# Nanobody changes against Dinghuibacter 7,8-dihydroneopterin aldolase

A histidine at the end of a helix, beside two leucines, marked this site on the 7,8-dihydroneopterin aldolase of Dinghuibacter. All structures and binding effects described here were predicted by computation, not measured in a laboratory.

Target sequence: MTIHLENLRFYGYHGLYVHEQKLGAWFELDVSLEWPDPDRPIRHLHETVNYVAVYDLVKARMALPEELLETLAMEMAHLLKDHFPQLSGVGIRVTKINPPLLNFQGTVAVEYRKSF

Starting nanobody: EVQLVESGGGLVQPGGSLRLSCAASGVTGSVVASGWFRQAPGKGREFVATHKRFISVDRTNYADSVKGRFTISRDNAGNSVYLQMNSLRAEDTAVYYCLFVPLGGNPDESDFMYWGQGTQVTVSS

Numbering ran sequentially along each chain, without an antibody scheme, and residues are the nanobody's unless marked as the target's. Initially, CDR3 lay against target H83, L57 and L79, while CDR2 formed salt bridges with target E66 and E75. Each mutant was made from the best design so far, called the template.

## L to Q at position 103, F to I at position 112

In CDR3, L103 rested on target L57, L79 and H83, and F112 on target A53, D56, L57 and H83. Predicted affinity was far lower, and the mutant could not be placed reliably. A polar amide and the loss of a ring probably weakened this hydrophobic cluster, though their effects were not separated.

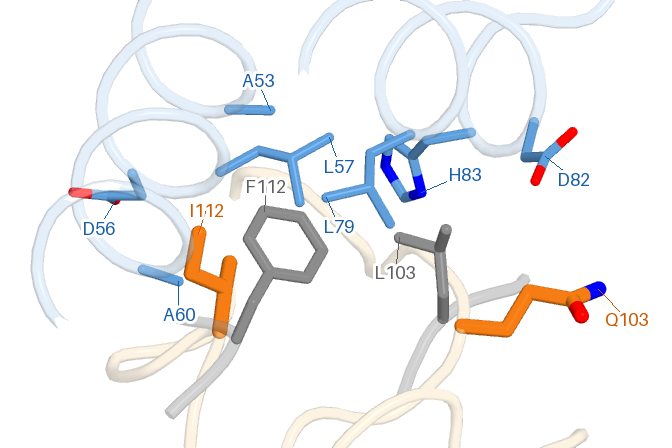
Q103 and I112 replacing L103 and F112, overlaid on the template's pose near target L57, L79 and H83, with old side chains gray, new ones orange and target residues blue. In every panel, a dashed line is a polar contact in that particular model; the text follows the consensus of the predictions, so the two can differ.

## N to F at position 106, E to A at position 109

Both CDR3 residues grazed target H83, and E109 also brushed target A53. The pair gave much lower predicted affinity and no dependable pose. Such faint original contacts did not explain the loss.

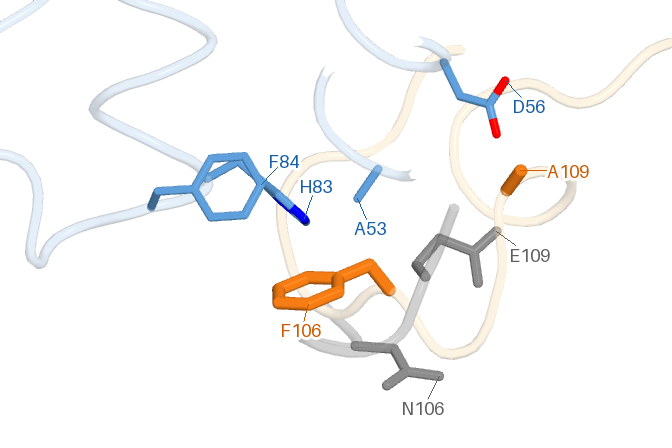
F106 and A109 replacing N106 and E109, overlaid on the template's pose near target A53 and H83.

## G to P at position 104, P to Q at position 107, S to T at position 110

G104 and P107 in CDR3 hardly reached target H83, while S110 sat against target A53. Predicted affinity was higher, and this mutant became the template.

P104 packed against target H83 and hydrogen-bonded to it through the backbone. Q107 met target F84 and hydrogen-bonded to target Q86, while T110, with its extra methyl group, added target V52. Elsewhere, K67 gained a salt bridge to target E67, and D108 a hydrogen bond to target N50. The loop may have fitted better with its rigid proline relocated, but no single change could be credited.

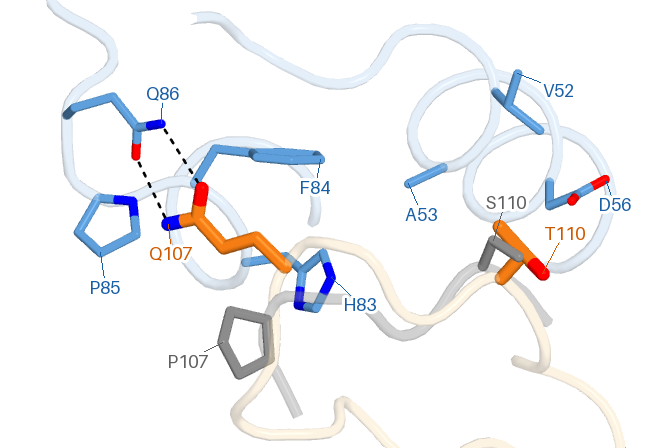
Q107 and T110 replacing P107 and S110, near target V52, A53, F84 and Q86.

## V to L at position 101, D to N at position 108

Within CDR3, V101 skimmed target A60 and D108 hydrogen-bonded to target N50. These changes raised predicted affinity and were both carried forward. The longer L101 settled onto target A60, N108 kept the hydrogen bond without the charge, and L99 gained target L64. Fuller hydrophobic packing, removal of the charge, or both may have helped.

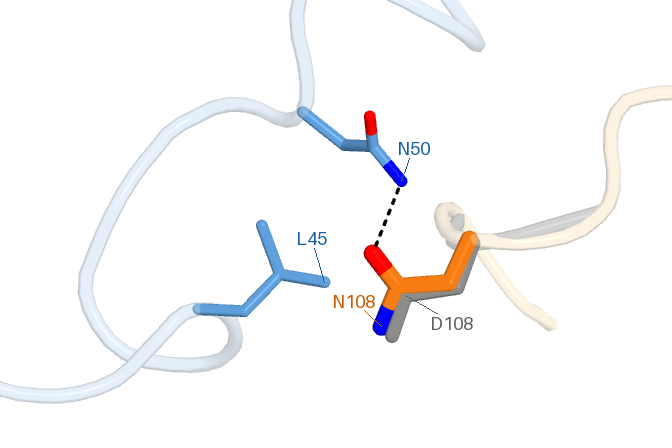
N108 replacing D108, near target L45 and N50.

## A to I at position 33, M to F at position 113

A33 in CDR1 only just reached target L64, while M113 in CDR3 covered target A60, A63 and L64. Predicted affinity fell sharply. Both new side chains met target L64, but L101 shifted from target A60 to target L57 and L79, which L103 lost. The added bulk seemed to have pushed CDR3 out of register.

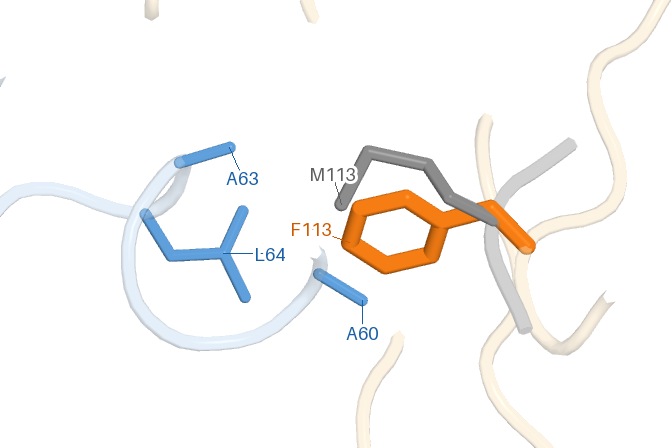
F113 replacing M113, near target A60, A63 and L64.

## L to I at position 103

L103 lay among target L57, L79, D82 and H83. With its isomer, predicted affinity was about the same, so the template stayed. I103 kept all four partners, suggesting that a similarly sized aliphatic group sufficed. Q107 and N108 lost hydrogen bonds, while the G105 backbone gained one to target H83.

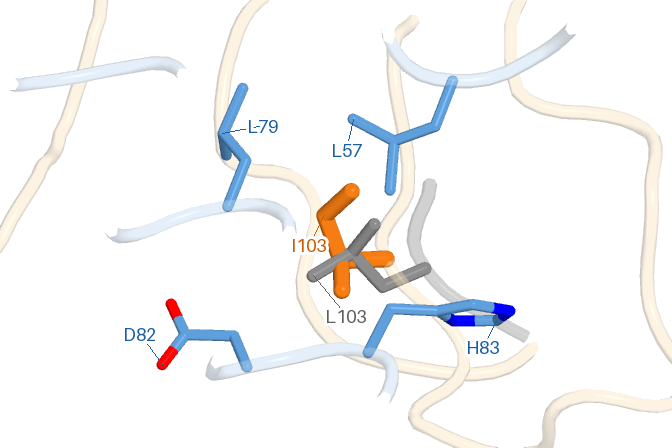
I103 replacing L103, near target L57, L79, D82 and H83.

## T to G at position 110, M to W at position 113

T110 contacted target V52, A53 and D56, and M113 target A60, A63 and L64. This mutant had far lower predicted affinity. G110 retained only a glancing contact with target D56, and N108 lost its bond to target N50, although W113 kept methionine's partners. Lost packing, a looser loop or the bulky indole could each have contributed.

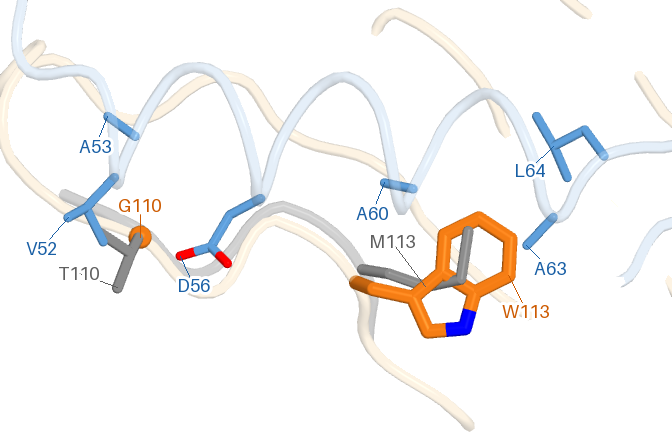
G110 and W113 replacing T110 and M113, near target V52, D56, A60 and L64.

## F to S at position 54

F54 in CDR2 leaned on target E75. Serine left predicted affinity essentially unchanged and was not kept. S54 hydrogen-bonded to that glutamate and V32 gained target L79, perhaps offsetting the lost ring and a like-charge approach between R59 and target R61.

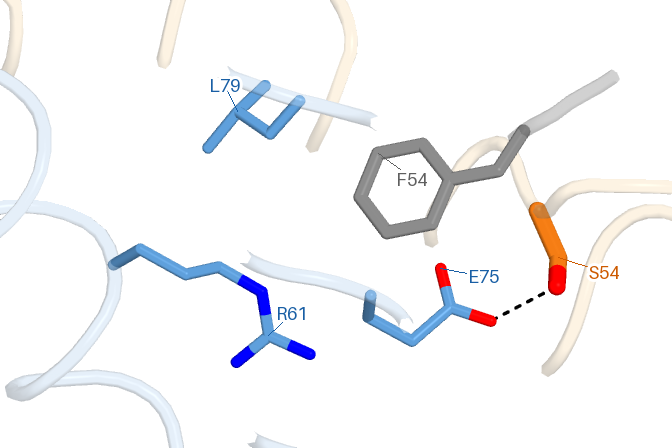
S54 replacing F54, near target R61, E75 and L79.

## L to F at position 103

The template's leucine spanned target L57, L79, D82 and H83. Predicted affinity was much lower with phenylalanine. F103 held target D82 and H83 but lost both target leucines, and Q107 lost its bond to the backbone of target H83. The ring was probably too large or flat for the space that leucine and isoleucine fitted.

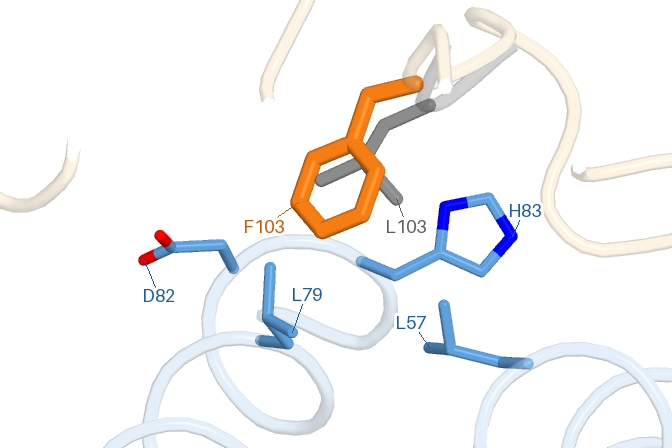
F103 replacing L103, near target L57, L79, D82 and H83.

## E to T at position 109

E109 made only marginal contact with target A53. Predicted affinity held steady, and the template was retained. T109 merely brushed target A53 and H83, suggesting that this position contributed little.

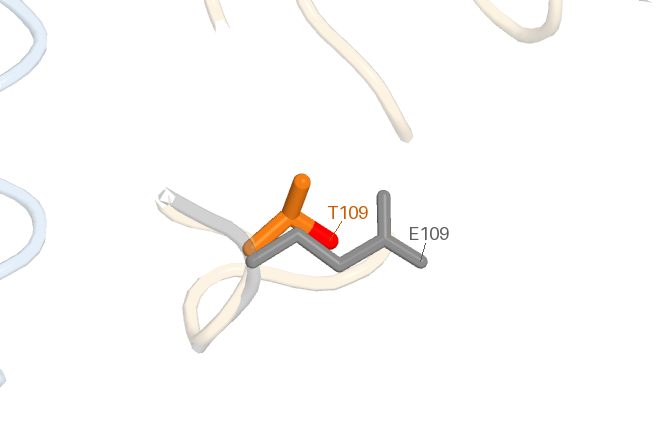
T109 replacing E109, with no target residue close enough to draw.

## F to W at position 54

The ring of F54 rested against target E75. Enlarging it made no appreciable difference to predicted affinity, and phenylalanine stayed. W54 added target H78 and L79, and V32 also reached target L79. The contacts did not explain why this wider coverage brought no gain.

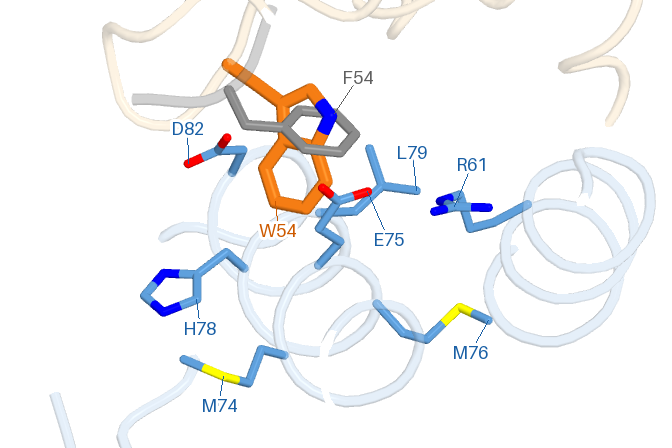
W54 replacing F54, near target E75, H78 and L79.

## L to A at position 101, Q to P at position 107

L101 sat on target A60, while Q107 touched target F84 and hydrogen-bonded to target Q86 and the backbone of target H83. A large drop in predicted affinity followed, with no trustworthy pose. Alanine's short reach and proline's inability to donate hydrogen bonds were both plausible causes.

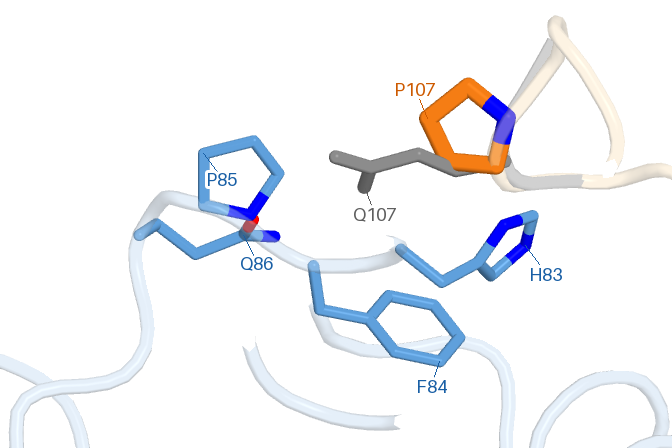
P107 replacing Q107, near target H83, F84 and Q86.

## I to P at position 55, P to A at position 104, F to Y at position 112

I55 in CDR2 touched target H78, P104 target H83, and F112 target A53, D56, L57 and H83. Predicted affinity was lower. P55 and Y112 kept those contacts, and Y112 added a hydrogen bond to target H83. However, A104 scarcely reached that histidine, and T110 lost target V52 and D56. The lost packing may have outweighed the new bond.

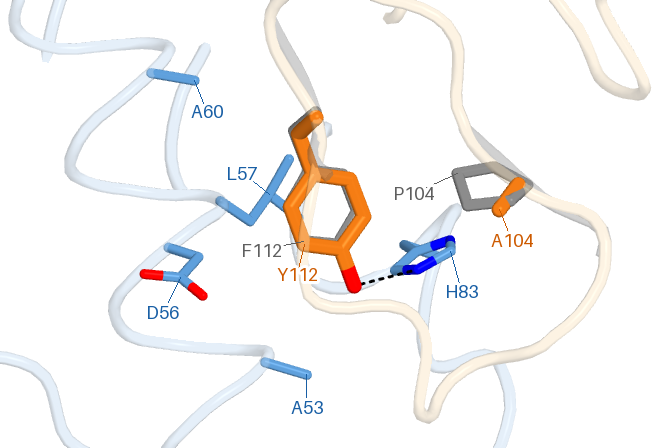
A104 and Y112 replacing P104 and F112, near target D56, L57 and H83.

## F to I at position 54

F54 still lay against target E75. Isoleucine gave higher predicted affinity and entered the template. I54 met target E75 and L79, V32 gained target L79, and I55 spread onto target M74 and E75. Since the tryptophan mutant also reached target L79 without benefit, the closer seating of I55 was a likelier explanation.

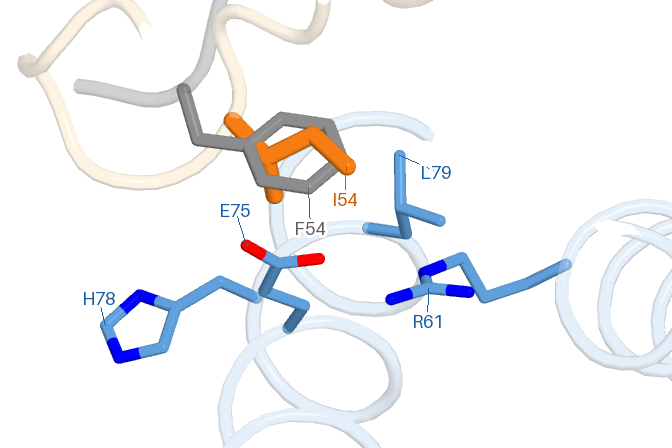
I54 replacing F54, near target E75, H78 and L79.

## Q to E at position 107, E to A at position 109

Q107 touched target F84 and hydrogen-bonded to target Q86, while E109 grazed target A53 and H83. Predicted affinity remained similar, and neither change was kept. E107 stayed on target F84, trading the bond to target Q86 for a possibly compensating backbone bond to target H83. A109 remained peripheral, and L103 lost its packing on target H83.

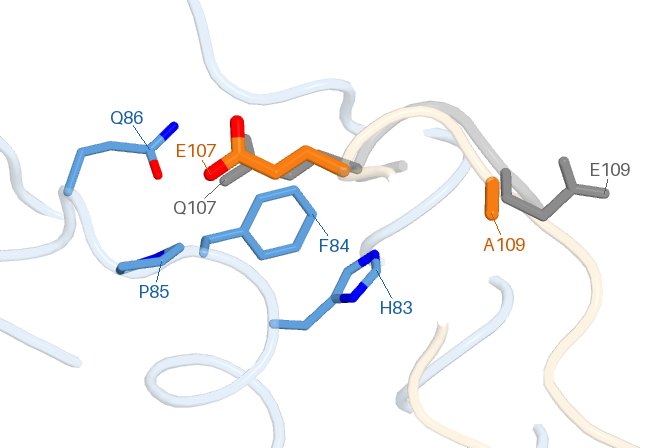
E107 and A109 replacing Q107 and E109, near target H83, F84 and Q86.

## The final design and what the predictions favored

The best design was the mutant with F to I at position 54, which also carried L101, P104, Q107, N108 and T110. Its predicted affinity was far higher than the starting nanobody's, and its interface was modelled with confidence.

Final sequence: EVQLVESGGGLVQPGGSLRLSCAASGVTGSVVASGWFRQAPGKGREFVATHKRIISVDRTNYADSVKGRFTISRDNAGNSVYLQMNSLRAEDTAVYYCLFLPLPGNQNETDFMYWGQGTQVTVSS

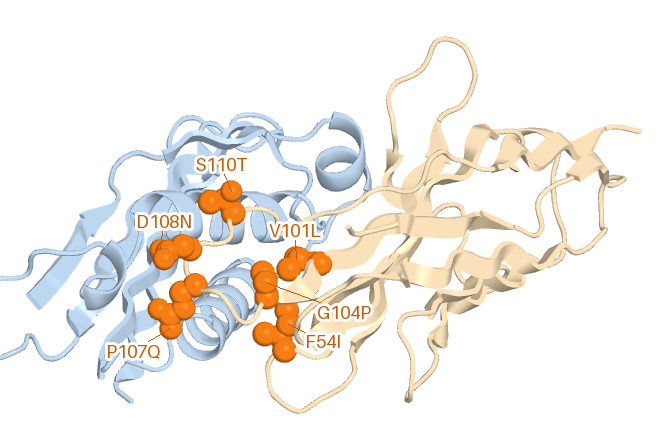
The final complex, with the target pale blue, the nanobody pale orange and side chains differing from the start as orange spheres.

The predictions favored a closely fitted hydrophobic CDR3: leucine or isoleucine at 103 against target L57 and L79, P104 and F112 against target H83, and L101 and M113 on target A60. Around this core, they favored T110 on target V52 and A53, and polar residues at 107 and 108, while 109 was tolerant. In CDR2, isoleucines at 54 and 55 suited the helix bearing target E75, beside salt bridges from K52 and R59 to target E66.

The clearest thing to avoid was phenylalanine at 103. On the weaker evidence of combined changes, the predictions also disfavored a polar 103, extra bulk at 33, 106 or 113, and trimming 101, 104, 110 or 112.